Researcher: The target is a bacterial type II toxin-antitoxin system HicB family antitoxin: MIAKVPLILDPQPEGGYTVTSPLLRGLVTEGDTIAEALHNAQDAFQAMVEMHEYLDEPLPPELFIKHSDGEPLKAEILAPVTLPVPVS

The starting antibody Fv, numbered sequentially along each chain, is: VH: EVQLVESGGGLIQPGGSLRLSCSASEFTLSDYHMTWVRQAPGKGLEWVSIITTSGKTKYADSVKGRFSISRDDSRNTLYLQMNSLRAEDTAVYYCARVDLYVRNSRISLPLDIWGQGTMVTVSS VL: QSALTQPPSASGSPGQSVTISCTGTRSDIGDRYYVSWYQQHPGKAPKLIISEDSKRPSGVPARFSGSKSGNRASLTVSGLQTEDEADYYCSSLNFGPDFIVFGTGTKVTVL

Predicted starting complex, target first:
Amino acid sequence: MIAKVPLILDPQPEGGYTVTSPLLRGLVTEGDTIAEALHNAQDAFQAMVEMHEYLDEPLPPELFIKHSDGEPLKAEILAPVTLPVPVS
Amino acid sequence: EVQLVESGGGLIQPGGSLRLSCSASEFTLSDYHMTWVRQAPGKGLEWVSIITTSGKTKYADSVKGRFSISRDDSRNTLYLQMNSLRAEDTAVYYCARVDLYVRNSRISLPLDIWGQGTMVTVSS
Amino acid sequence: QSALTQPPSASGSPGQSVTISCTGTRSDIGDRYYVSWYQQHPGKAPKLIISEDSKRPSGVPARFSGSKSGNRASLTVSGLQTEDEADYYCSSLNFGPDFIVFGTGTKVTVL
Repeated sequence: MIAKVPLILDPQPEGGYTVTSPLLRGLVTEGDTIAEALHNAQDAFQAMVEMHEYLDEPLPPELFIKHSDGEPLKAEILAPVTLPVPVS
Repeated sequence: EVQLVESGGGLIQPGGSLRLSCSASEFTLSDYHMTWVRQAPGKGLEWVSIITTSGKTKYADSVKGRFSISRDDSRNTLYLQMNSLRAEDTAVYYCARVDLYVRNSRISLPLDIWGQGTMVTVSS
Repeated sequence: QSALTQPPSASGSPGQSVTISCTGTRSDIGDRYYVSWYQQHPGKAPKLIISEDSKRPSGVPARFSGSKSGNRASLTVSGLQTEDEADYYCSSLNFGPDFIVFGTGTKVTVL
């Protein structure tokens, strides 16, 4: 099974991001960069899965995408753009 | 104010049954996991049962098969049905709200709102 | 048993500091679970005073502080006042037969 977890990355005054999910109340994490915040969100999601499994509490079905093995997955990234210094 | 109020405690003989109620004010009870915690006289706190937002239930081994947690969303009220009561069930019973969340890949489970408790005495 | 171990009592004079330990018998306090602390005055319900190992809910005096290192959590009451005389319980999650586990409790006496 593959889940697509919607996230909100809120920038913080000291830098970095706080991450929450509109579909998973109680998922809260953070990271100093977008990449770190998304990585930590995967770890937080796995902890949520374990808690839901223990409590027999179903995850929202909207999280799960239909996907057959062997078919391509479509994905997007959030990536900061750092323009390289021109080199001749 | 956000409040929980327990009722239904009393004196009961061993083998008897009792139903405790816990009324919630100023919040929707079904939006939260809810729990019962008990405390025998002069003893510490002991978890009894939890009901999840979707209605799933878990019980401590000491009460499993004898106690049943439920809720009535239209009355904003939590219940604990206690059957086959024993002397060791004598305790103050508290209902509490569970603020379950995951922060930084760690699980937090504070009981942020407690009722005042209701006393159950099981004695011949 | 899956109990969190606390000293049965602790005491201090007004203005001193008291530290209460809370130790798991397994890794249940370790990296996976936050510890909460509750204060209970005689005849009253428990009150949440620390969550997330060290976070104070609104209205809890700053003299209450919490910490955790390894399999051991600690609650410190600094600037001890007579109203701090109460029972204190730690709590954590247990993925075992007792979902929520409380510590054995510590009675704090103000001398």

Modeller: All structures and outcomes here come from computation, not experiment.

Researcher: Can I order heavy-chain T52S + light-chain F99V without worrying about losing binding?

Modeller: Yes, predicted binding holds about steady, and the start remains the current lead. In CDR-H2, serine keeps threonine's hydrogen bond to target E57 but loses contact with target L55. In CDR-L3, the smaller valine gives up target M51 while still touching Y54 and L55. Extra packing by light-chain L93 and F95 may compensate.

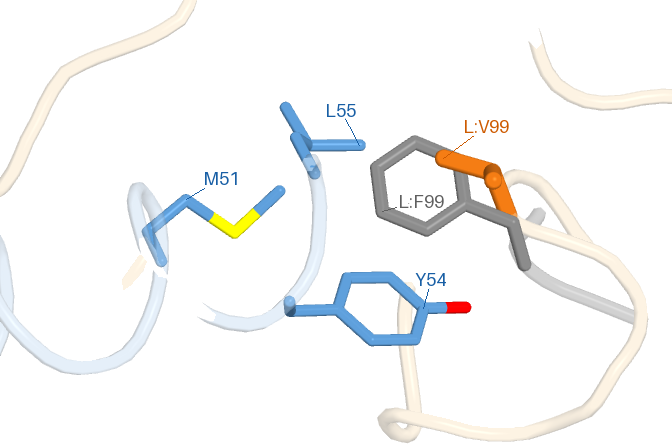
Light-chain F99V beside target M51, Y54 and L55, with the old side chain gray, the new one orange and the target blue. Throughout, dashed lines are the polar contacts of just the one model drawn; the discussion ignores those that don't recur across predictions.

Researcher: What affinity change is expected for heavy-chain K58R + light-chain F99P?

Modeller: A predicted increase, making this the current lead. In CDR-H2, arginine gives up lysine's salt bridge to target D56 and contact with L55, but keeps the bond to the target's Y54 backbone and adds another to that residue. Proline packs against target Y54 alone, while heavy-chain L109 picks up target M51. Concentrating on Y54 may help, though neither swap can be credited separately.

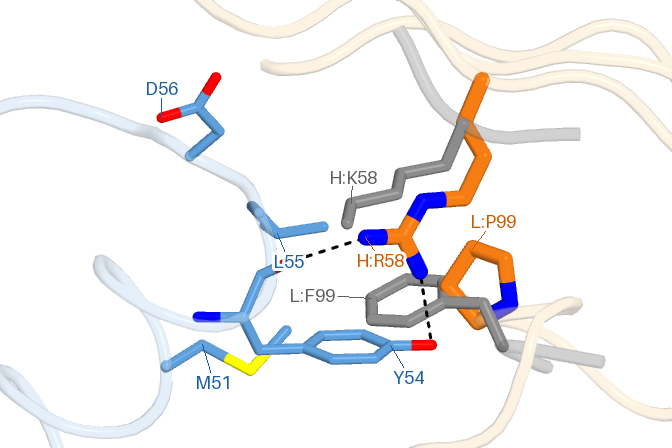
Heavy-chain K58R + light-chain F99P near target M51, Y54, L55 and D56.

Researcher: Would you label heavy-chain T52G beneficial, detrimental or neutral?

Modeller: Detrimental in the prediction, so it is dropped. Glycine has no hydroxyl to bond with target E57, and heavy-chain R58 also loses a hydrogen bond to target Y54. Since serine was tolerated, the hydroxyl probably matters more than threonine's methyl.

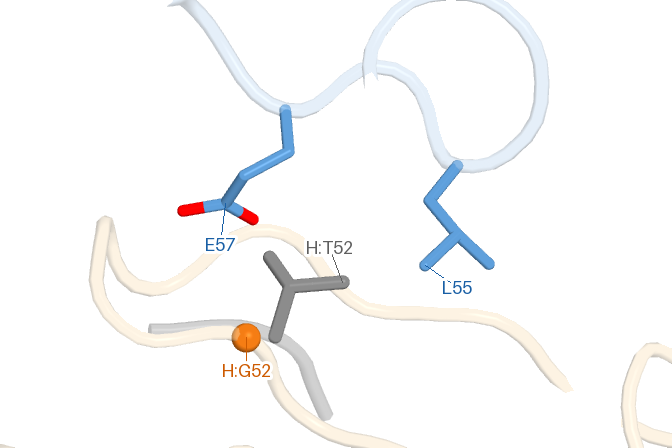
Heavy-chain T52G near target L55 and E57.

Researcher: Could heavy-chain N104Y cost the binder some grip?

Modeller: No, the modelled grip stays much as before, and the current lead stands. This CDR-H3 asparagine hydrogen-bonds to T29 on a target strand. The longer tyrosine bonds to target E30 instead and rests against E30 and N40, apparently an even exchange.

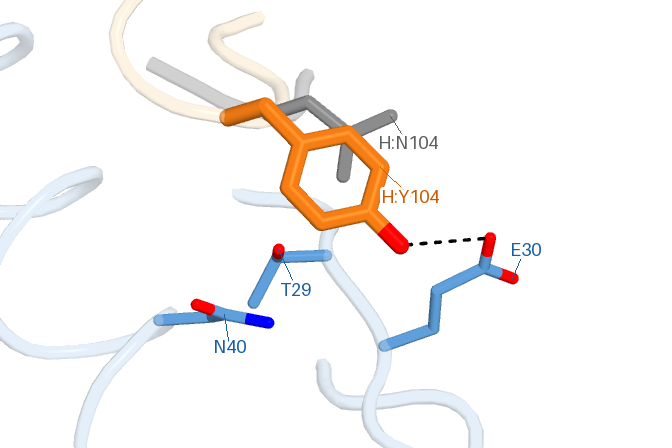
Heavy-chain N104Y with target T29, E30 and N40.

Researcher: How does heavy-chain L100F affect binding strength?

Modeller: Predicted strength is essentially unaffected, so leucine stays. In CDR-H3, it touches M51 on the target helix, and phenylalanine reaches target M48 too. The methionines seem to accept either hydrophobic side chain without rewarding extra bulk.

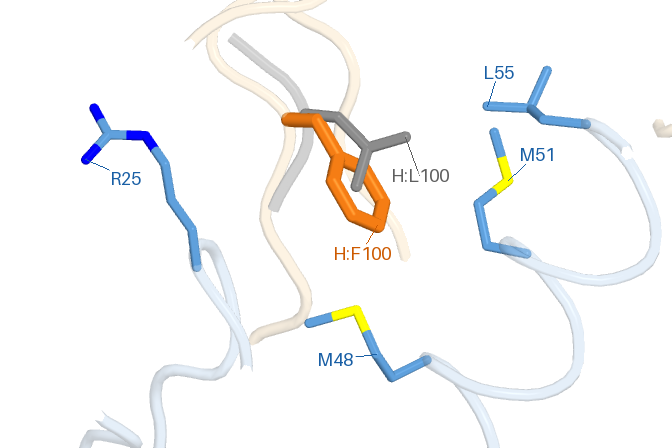
Heavy-chain L100F near target M48, M51 and L55.

Researcher: Can you tell me whether light-chain P97H damages the interface?

Modeller: Yes, predicted binding suffers, so proline stays. It only grazes target Y54 from CDR-L3. With histidine, the light-chain backbone at 97 and 98 bonds to that tyrosine, but light-chain G96 and heavy-chain R58 each lose a bond to it. Proline's rigidity may hold the loop in a more favorable shape.

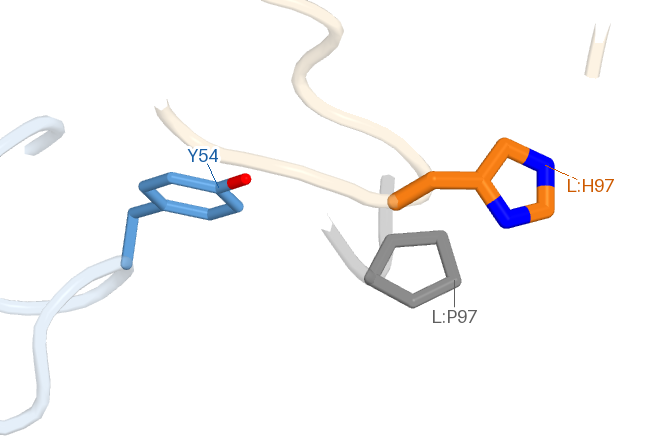
Light-chain P97H beside target Y54.

Researcher: Is heavy-chain L109A + light-chain N94G safe to order?

Modeller: Yes, binding is expected to hold, though the current lead is unchanged. Shortening the CDR-H3 leucine removes its contact with target M51, which other binder residues still cover. In CDR-L3, the bond to target Y54 comes from the backbone, so glycine preserves it. Neither original side chain appears essential.

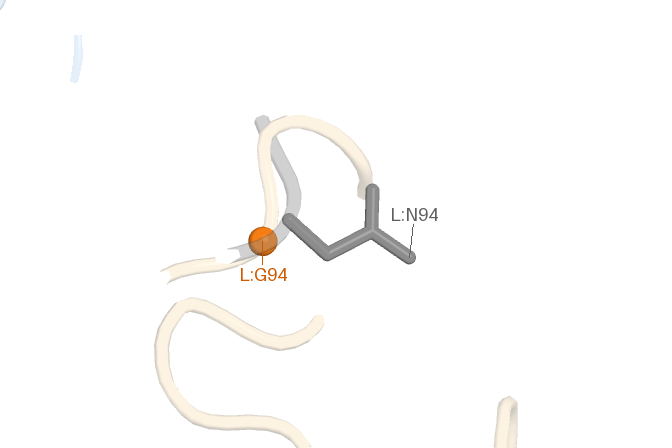
Light-chain N94G, with no target residue close enough to be drawn.

Researcher: What happens to affinity with heavy-chain T52P + V102L and light-chain P99V?

Modeller: A large predicted decrease, and all are discarded. No reliable bound arrangement emerges, so there are no new contacts to explain it. In the current lead, heavy-chain V102 pairs its backbone with target G26 and V28 while nestling against A44, A47 and M48. Leucine might crowd that site, and proline cannot supply heavy-chain T52's bond to target E57. Losing light-chain P99's contact with target Y54 could also contribute.

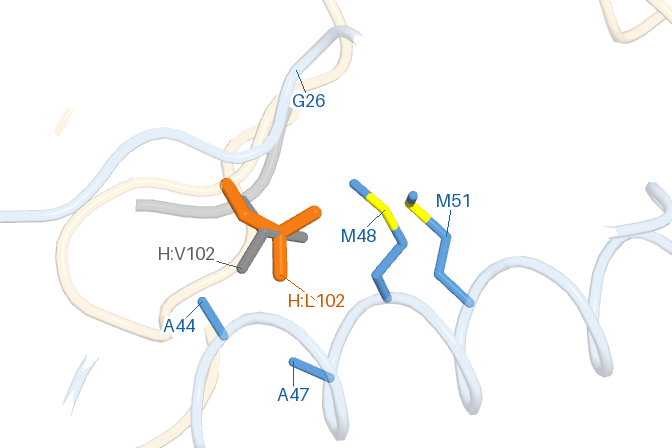
Heavy-chain V102L near target G26, A44, A47, M48 and M51.

Researcher: Which label fits heavy-chain Y101L: beneficial, detrimental or neutral?

Modeller: Beneficial, as computed, and it joins the current lead. This CDR-H3 tyrosine lies against target G26, whereas leucine meets V28 on the strand, plausibly a better hydrophobic match. Heavy-chain T52 and L100 also gain packing on target L55 and M48 respectively, although heavy-chain S105 eases off target D43.

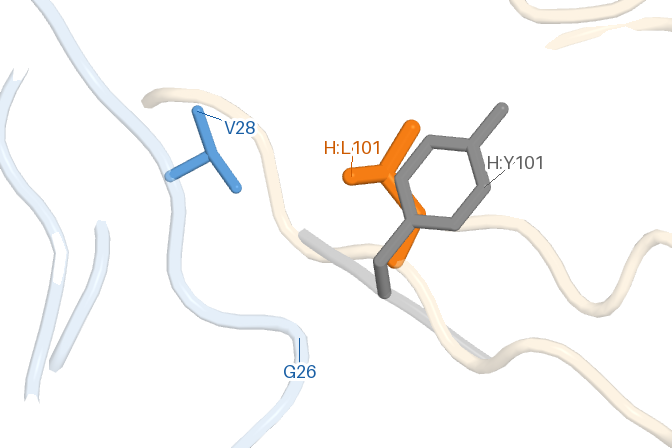
Heavy-chain Y101L with target G26 and V28.

Researcher: Could heavy-chain T53R + K56R + L100M loosen the grip?

Modeller: No, the predicted grip tightens, and all are carried forward. Flexible methionine spans target M48 and M51, where leucine by now touches only M48. In CDR-H2, R56 keeps lysine's salt bridge and backbone bond to target D56. Heavy-chain R53 forfeits threonine's bond to target E57 and hardly engages it or R25. The contacts don't single out a cause, especially as phenylalanine spanned both methionines without benefit.

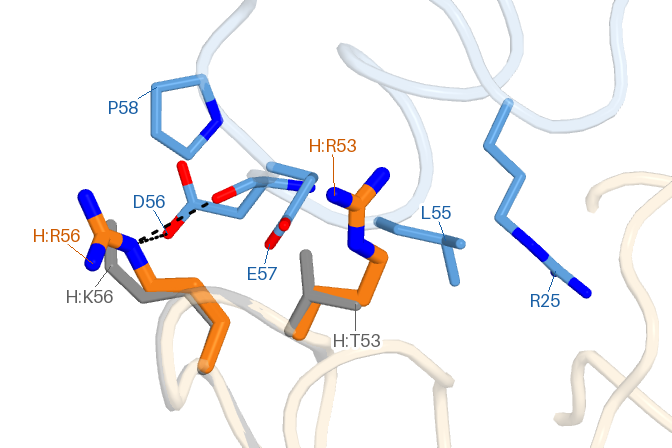
Heavy-chain K56R + T53R near target R25, D56, E57 and P58.

Researcher: What is the impact of heavy-chain S54N?

Modeller: Predicted binding strength decreases, so serine stays. This CDR-H2 residue bonds to target E57 through both backbone and side chain, and touches P58. Asparagine merely leans on E57, and heavy-chain T52 loses its bond too. A new salt bridge from heavy-chain R53 to target E57 apparently cannot replace that compact network.

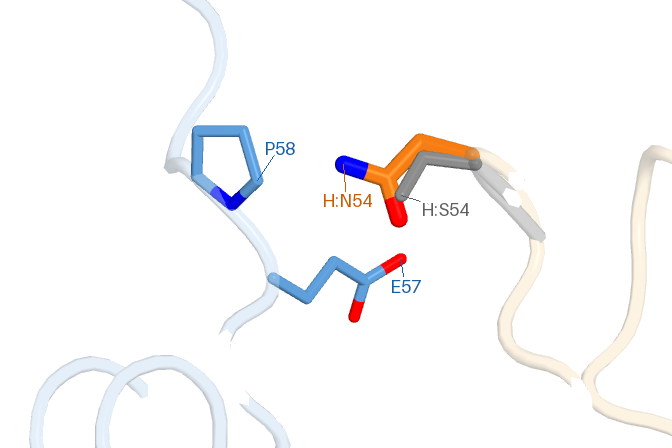
Heavy-chain S54N beside target E57 and P58.

Researcher: Does heavy-chain N104Y damage the interface of the current lead?

Modeller: No, predicted binding again holds, and asparagine is retained. Tyrosine trades the bond with target T29 for one with E30, packs against E30 and N40, and makes backbone bonds with V28 and A44. A broader footprint still brings no clear advantage.

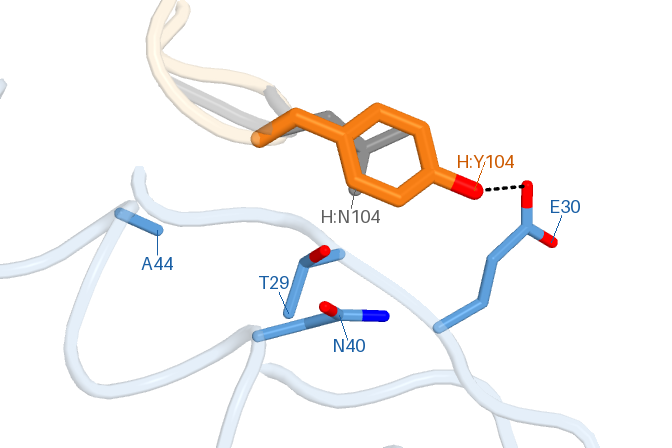
Heavy-chain N104Y with target T29, E30, N40 and A44.

Researcher: Can I order heavy-chain S105T without risking binding?

Modeller: Yes, binding is predicted to improve, and this becomes the current lead. The CDR-H3 serine only brushes target D43, A44 and A47. Threonine settles against D43, its added methyl perhaps filling space beside the helix. The gain comes despite heavy-chain L101 losing its packing on target V28.

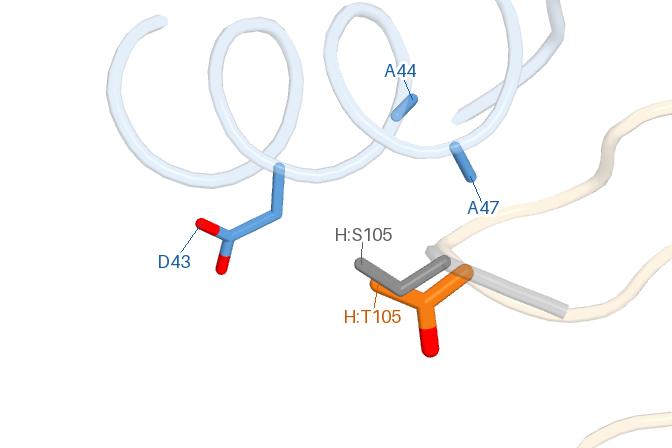
Heavy-chain S105T near target D43, A44 and A47.

Researcher: What affinity change should I expect from heavy-chain S54K + T105G and light-chain P99V?

Modeller: A large predicted decrease, so none is kept. Lysine retains the backbone bond to target E57 but loses the side-chain bond, and forms no salt bridge. Glycine gives up packing on target D43, while valine touches target L55 as well as Y54. Heavy-chain R58 and N104 also lose bonds to target Y54 and V28 respectively. Several anchors weaken together, so the blame cannot be divided.

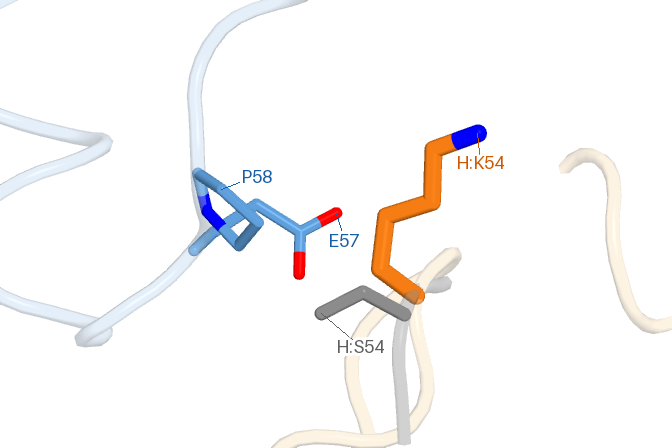
Heavy-chain S54K beside target E57 and P58.

Researcher: Is heavy-chain T52V + light-chain D98G beneficial, detrimental or neutral?

Modeller: Strongly detrimental in the prediction, and both are dropped. Valine resembles threonine in shape and packs against target L55 and E57, but cannot hydrogen-bond through its side chain. Heavy-chain S54 loses both its bonds to target E57 too, although heavy-chain R53 gains a salt bridge there. In CDR-L3, aspartate scarcely meets target Y54, while glycine's backbone bonds to it. The missing hydroxyl is the likelier cause, given heavy-chain T52G, but this pair doesn't isolate it.

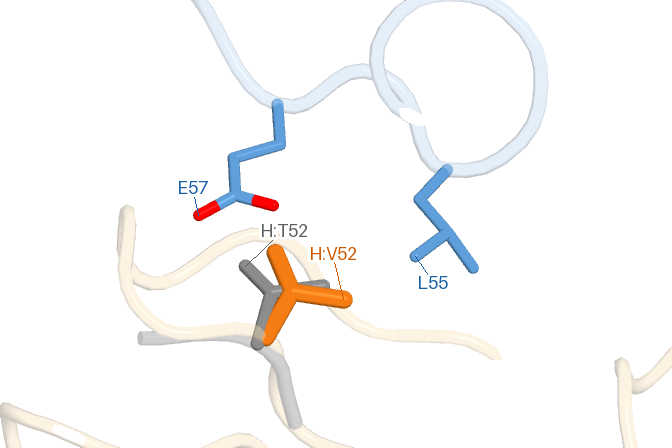
Heavy-chain T52V near target L55 and E57.

Researcher: Which design comes out best overall?

Modeller: The one with heavy-chain T53R + K56R + K58R + L100M + Y101L + S105T and light-chain F99P. It is predicted to bind far better than the start, with moderate confidence in its interface: VH: EVQLVESGGGLIQPGGSLRLSCSASEFTLSDYHMTWVRQAPGKGLEWVSIITRSGRTRYADSVKGRFSISRDDSRNTLYLQMNSLRAEDTAVYYCARVDMLVRNTRISLPLDIWGQGTMVTVSS VL: QSALTQPPSASGSPGQSVTISCTGTRSDIGDRYYVSWYQQHPGKAPKLIISEDSKRPSGVPARFSGSKSGNRASLTVSGLQTEDEADYYCSSLNFGPDPIVFGTGTKVTVL

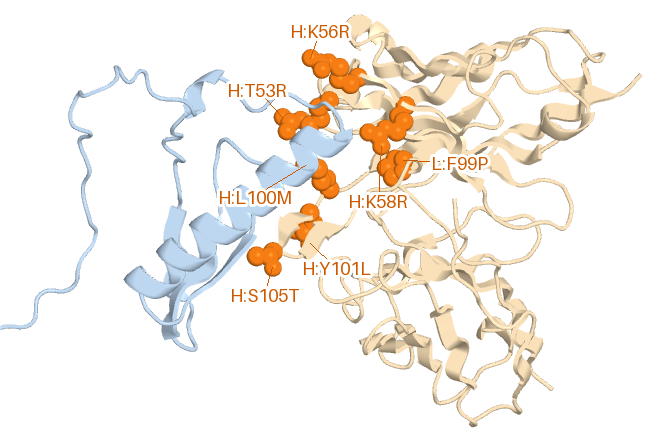
The final complex, with the target pale blue, the binder pale orange and changed side chains as orange spheres.

Researcher: What does this target want from a binder?

Modeller: The predictions favor small hydroxyl side chains at heavy-chain 52 and 54 for target E57, and a positive charge at heavy-chain 56 for target D56. Around target Y54, they favor heavy-chain R58 with light-chain P99, and a CDR-L3 shape that preserves G96's backbone bond.

In CDR-H3, they favor V102 and N104 pairing with the target's strand edge, leucine at 101, threonine at 105, and hydrophobic cover for target M48 and M51 from position 100. Heavy-chain 104 and 109 tolerate some change.

They argue against removing the hydroxyls around target E57, even when a salt bridge appears instead, and against histidine in place of light-chain P97. Heavy-chain R53 merits caution because it sits near the like-charged target R25.